Designing a minibinder against serine acetyltransferase from Bacillota

Target sequence: MIFINYKDYINLEVYGSSKNFFQKLYARYFLPQTNAVFLIRTFQRYSAKKNKLANIVSKYYKLKLAKYYGIYIGQNTKIGIGLSLPHPNGIIFGDGVVIGNNVTIYQQVTFGVARREDSPAGKYPIIGDDCIFFAGAKVIGNIKIGSNVIVGANCVLNSNADDDSIYVGVPGKKIKK

Starting binder: QRLEEMSEKQLKRFVNKNFGFSDKVAKDFYKFLQRGVKKGGLSATELLNFMLKHFPGKQARKHFHAIFKLLQ

Modelled complex:
């Protein structure tokens, strides 16, 4: 029933509720939190194309993400609609990571493998919808994180996480509200 | 049952209960969904624009995500 393409990502995640051309231009090029998302989605757009010129363009955007924001993302990283990066710095998206819709990710968050050899084996985290990852959270290994999960600041989450839960500490443990 | 398969009456009850839509907004939403069925689908931008027309920006985005999930 419902479909999504590059333009839909930009309208929701970059422009949001911008009301005029100038607000859209400002969000796309001058606001760090929306410019970073614009760069991510543009990298993904060109990375998905199967031609040499698009591949070169995708590498250019990948370099811009690294230079301007210290953001690293792989060509196979999957991120659902509604990505929010309030402080878009120092975020690592491992190549095999899958992230659902409406996810918020703060600065210095890492989604990665537990061991170097796990990268080729595709042993990356899979994250559901409506999650929030607070500053410095490390989400590591072949784990499944449910929907509506909050991962606290500097939490090292290396085991599965239940839906509708809050995880804190090192290692990450579920807490009661 | 999928949202696009509901009768107008069913849809009004559902969105009023789950999202607090007024009867006016629920009626407009039914028409919006039926246009999507007739043309073979809806874009995420079309759904977003519907929500922004009827709700403040933050609430519109909240409704968008909840309803997008139901329409997938």

All structures and outcomes here come from computation, not from experiment.

Step 1. The first replacement is K69→E. In the starting design, our first reference, K69 of binder helix 4 forms salt bridges with target D129 and D130. In silico, the variant's affinity falls far below the reference's, and no reliable bound structure emerges. The likely cause is repulsion, since a negative charge now faces the acidic pair. K69 stays.

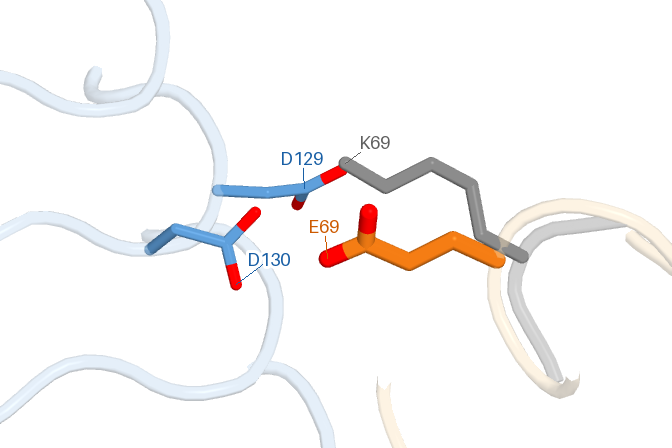
K69→E beside target D129 and D130, with the old side chain gray, the new one orange and target residues blue. Each close-up shows one of several predicted models, with close polar atoms joined by dashes; only those that persist from model to model count as bonds in the text.

Step 2. A44→S changes a helix 3 residue that touches target I4 and D8 and hydrogen-bonds, backbone to backbone, with target F3. Placed in the reference, it shifts predicted binding very unfavorably, leaving the complex uncertain. Serine adds only a hydroxyl, so this spot may lack room for anything beyond a methyl group. A44 stays.

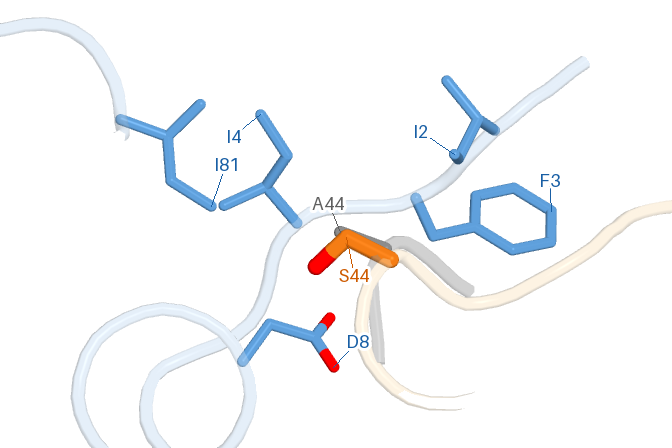
A44→S with target I2, F3, I4, D8 and I81.

Step 3. V37→R + A44→I pairs a second change at A44 with one in helix 2, where V37 rests against target M1. This binder is predicted to stick much worse than the reference, and its placement is unresolved. Branched isoleucine could crowd the backbone pairing with F3, or arginine could spoil a nonpolar contact. We cannot separate the two, and neither is kept.

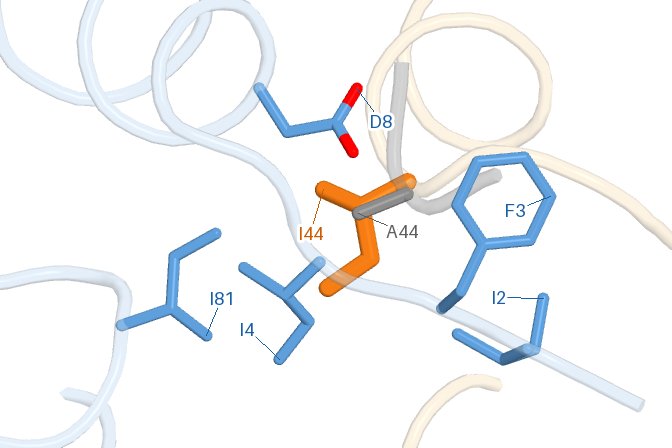
A44→I with target I2, F3, I4, D8 and I81.

Step 4. H65→F replaces a helix 4 histidine that touches and hydrogen-bonds to target N102. Computed affinity improves over the reference. The phenylalanine loses the hydrogen bond but still meets N102, and also reaches target L12, I81 and G82. Covering this largely nonpolar patch probably outweighs the lost bond. The variant becomes the reference.

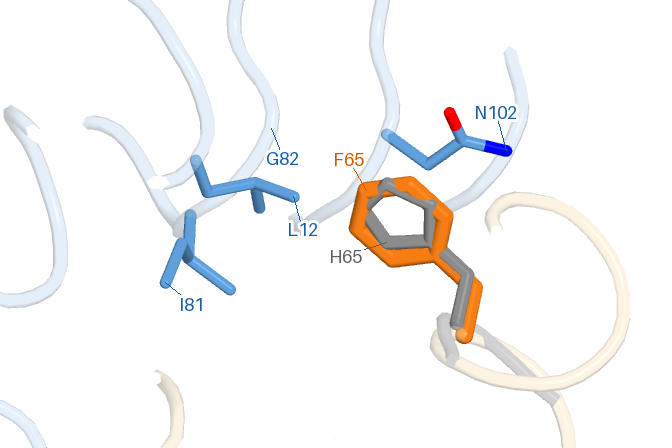
H65→F with target L12, I81, G82 and N102.

Step 5. F65→L exchanges the ring lying across target L12, I81, G82 and N102 for a smaller hydrophobic group. Modelled binding shifts sharply for the worse. Leucine retains only N102, and added contacts from binder A44 to target I4 and binder F64 to target I81 do not compensate. Hydrophobicity alone seems insufficient without the ring's reach. F65 stays.

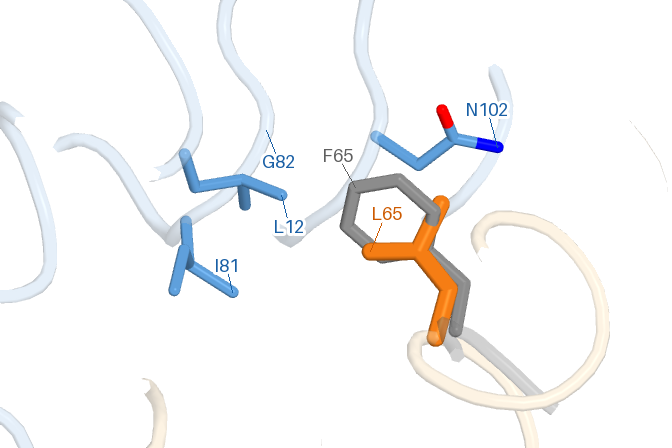
F65→L with target L12, I81, G82 and N102.

Step 6. In K69→R + Q72→A, the lysine currently forms a salt bridge with target D129, while the terminal glutamine grazes target I2 and N101. The binder is expected to stick about as well as the reference. Arginine pairs with both D129 and D130, and alanine just brushes I2. Together with step 1, this suggests that positive charge matters more than which residue supplies it. The reference is unchanged.

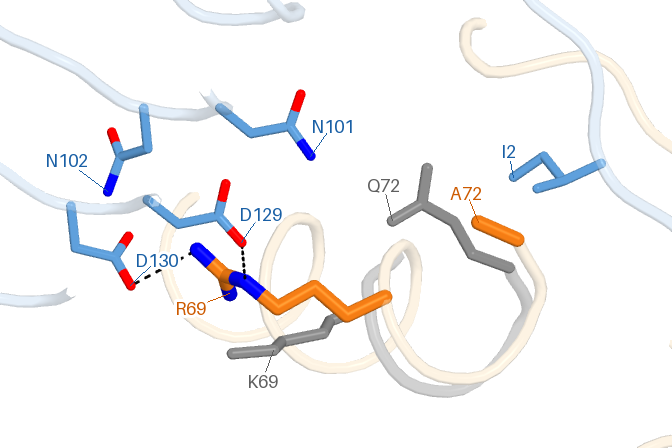
K69→R + Q72→A with target I2, N101, N102, D129 and D130.

Step 7. F64→H alters a helix 4 ring that leans on target L12. In silico, affinity declines steeply. Histidine still touches L12, and binder R61 gains a hydrogen bond to that residue's backbone, so the contacts alone do not explain the drop. A smaller, more polar ring may simply be a poorer partner for leucine. F64 stays.

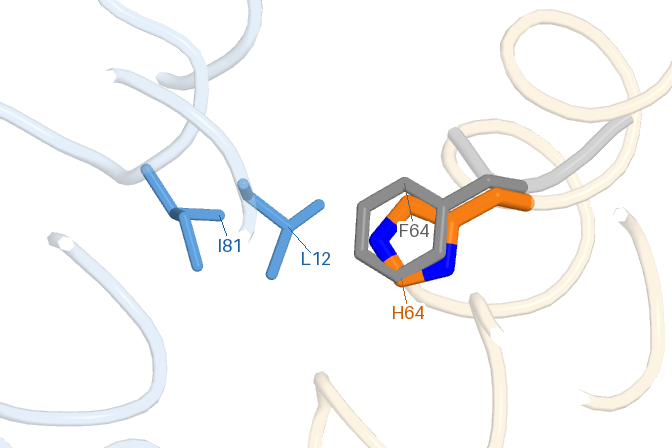
F64→H with target L12 and I81.

Step 8. L47→Y + F64→N changes binder L47, in helix 3 against target I2, along with the ring against target L12. Predicted binding shifts very unfavorably, with no dependable arrangement of the complex. Both replacements bring polar groups to nonpolar contacts, and tyrosine also adds bulk. Either could be responsible, and both are dropped.

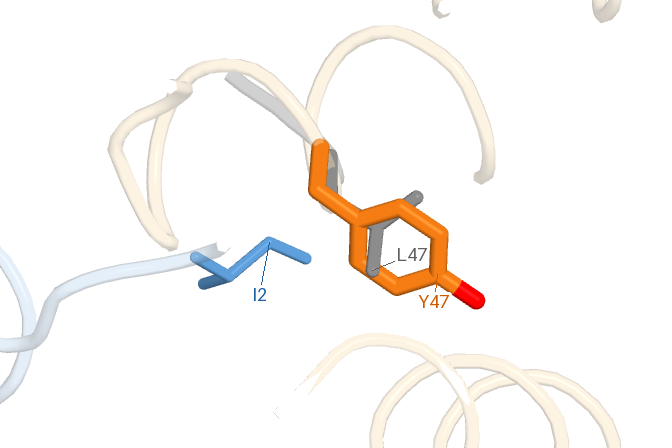
L47→Y beside target I2.

Step 9. A44→E acts on the alanine that touches target D8 and pairs with the backbone of target F3. This binder is predicted to stick far worse, and the model cannot settle on how it docks. Glutamate may repel D8, but neutral serine and isoleucine also appear in much poorer variants, making limited space the simplest shared explanation. A44 stays.

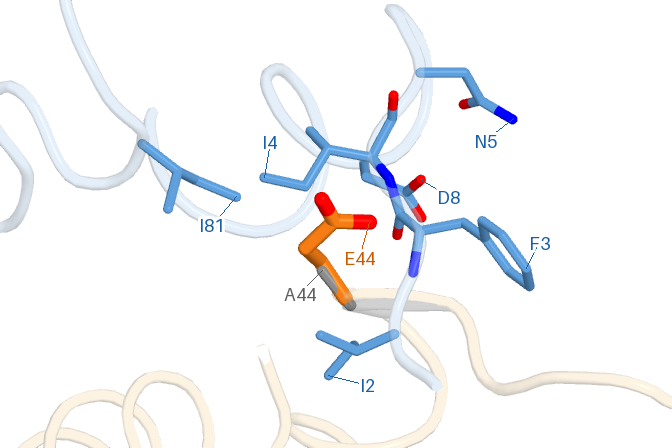
A44→E, laid onto the earlier design's pose, with target I2, F3, I4, N5, D8 and I81.

Step 10. L52→H + F64→M replaces a helix 3 leucine that skims target G16 and S17, plus the phenylalanine against target L12. Computed affinity declines relative to the reference. H52 makes no lasting contact, M64 still meets L12, and binder F65 picks up target N101. Flexible methionine may cover L12 less well than a flat ring, though H52 could share the blame. Neither is kept.

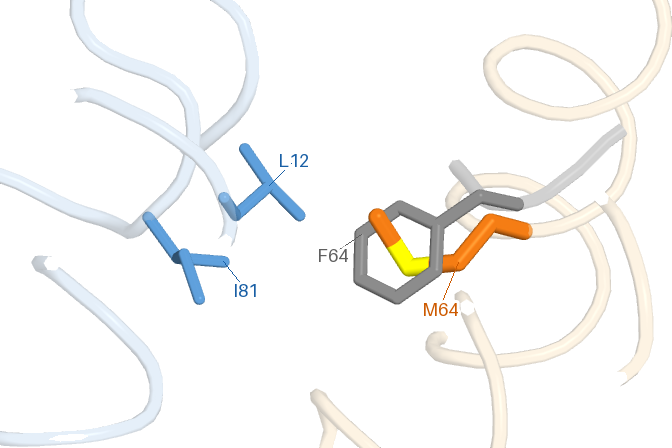
F64→M with target L12 and I81.

Step 11. R61→S shortens a helix 4 arginine that hydrogen-bonds to the backbone of target G82. In the reference, this shifts modelled binding unfavorably. Serine has no persistent contact with the target. It can donate a hydrogen bond, but is presumably too short to span the gap. R61 stays.

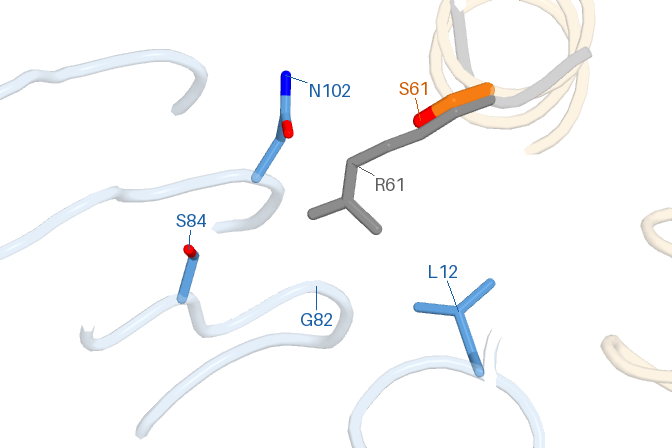
R61→S with target L12, G82, S84 and N102.

Step 12. R61→N + F68→Y changes the same arginine and a helix 4 ring that sits against target I2, I4 and I81. The binder is expected to stick worse than the reference. Asparagine loses the bond to target G82, and tyrosine keeps I2 and I81 but not I4, while binder F64 gains I81. Given step 11, losing arginine could account for the decline, so tyrosine's own effect remains unclear. Both are dropped.

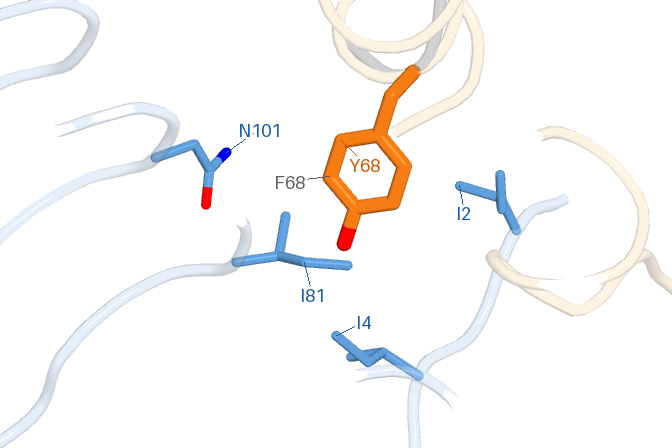
F68→Y with target I2, I4, I81 and N101.

Step 13. In L48→W + Q72→T, the helix 3 leucine touches target L12, and the glutamine lightly contacts target I2 and N101. In silico, affinity improves over the reference. Tryptophan keeps L12, extends to target G16 and hydrogen-bonds to its backbone, while threonine settles against I2. Binder L52 now rests on target S17 and binder R61 bonds to target N102, although binder K69 loses its salt bridge to target D129. The indole's broad face and NH donor plausibly help, but the gain belongs to the pair. Both enter the reference.

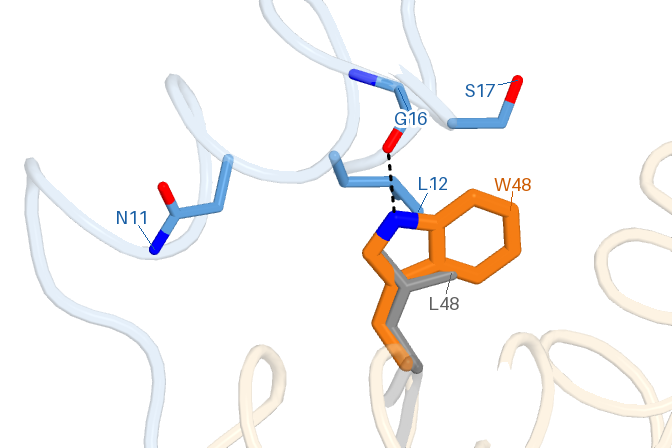
L48→W with target N11, L12, G16 and S17.

Step 14. E4→L + L42→M involves two binder loop residues touching target M1; L42 also meets target I2 and hydrogen-bonds to the backbones of M1 and F3. The pair leaves predicted binding about where it was. Contact with M1 loosens at both positions, but methionine preserves the I2 contact and the backbone bonds. Those bonds need no particular side chain, which may explain the tolerance. The reference is unchanged.

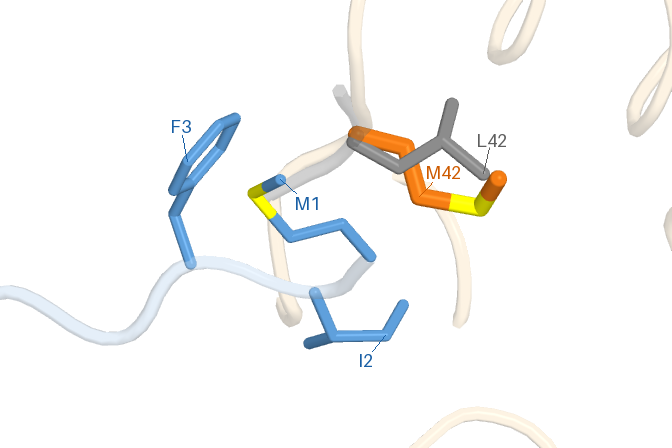
L42→M with target M1, I2 and F3.

Step 15. E8→Y + T72→Q changes binder E8, in helix 1 with no regular target contact, and the threonine against target I2. This binder is predicted to stick about as well as the reference. Tyrosine also stays clear of the target, and glutamine only grazes I2 and N101. Restoring glutamine at little apparent cost hints that W48 supplies most of the gain in step 13, although Y8 prevents a clean comparison. Neither is kept.

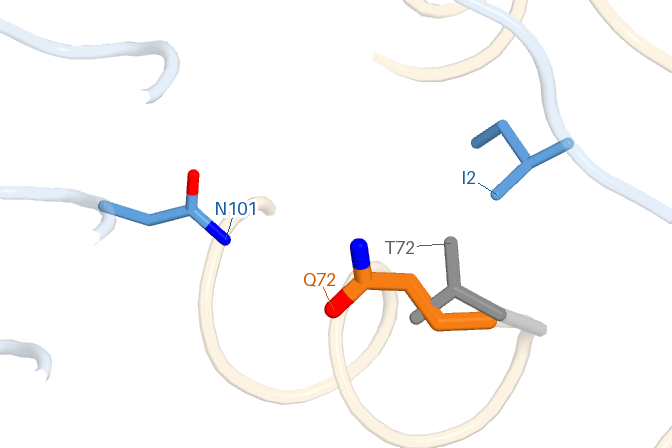
T72→Q with target I2 and N101.

The best design is the one from step 13, carrying L48→W + H65→F + Q72→T. Its interface is modelled with confidence, and its predicted binding is far better than the starting design's.

Final binder: QRLEEMSEKQLKRFVNKNFGFSDKVAKDFYKFLQRGVKKGGLSATELWNFMLKHFPGKQARKHFFAIFKLLT

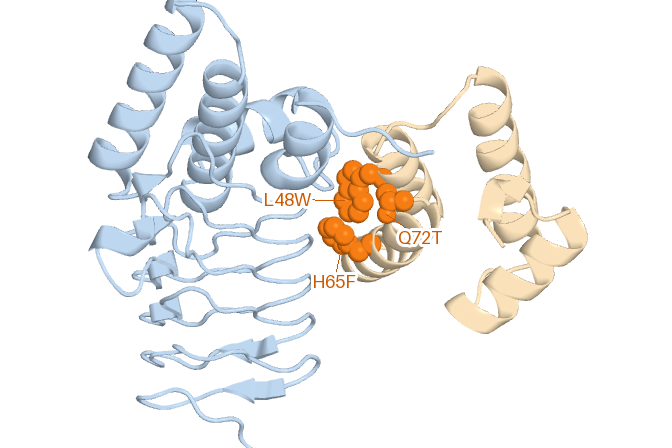
The final complex, with the target pale blue, the binder pale orange and side chains that differ from the start as orange spheres.

For this target, the predictions favor broad hydrophobic rings around its L12 and I81: phenylalanine at binder positions 64 and 65, and probably tryptophan at 48, which also bonds to the target's G16 backbone. Binder L47, F68 and L71 cover target I2, and T45 hydrogen-bonds to target D8 and N11, though none is tested alone. Binder residues 42 and 44 pair with the target's N-terminal backbone, with alanine favored at 44. Position 61 prefers arginine's long reach to target G82, and 69 a positive charge facing target D129 and D130. Binder positions 4, 8 and 72 look permissive, as does methionine at 42. The predictions argue against anything larger than alanine at 44, an acid at 69, a short side chain at 61, and smaller or more polar residues at 64 and 65.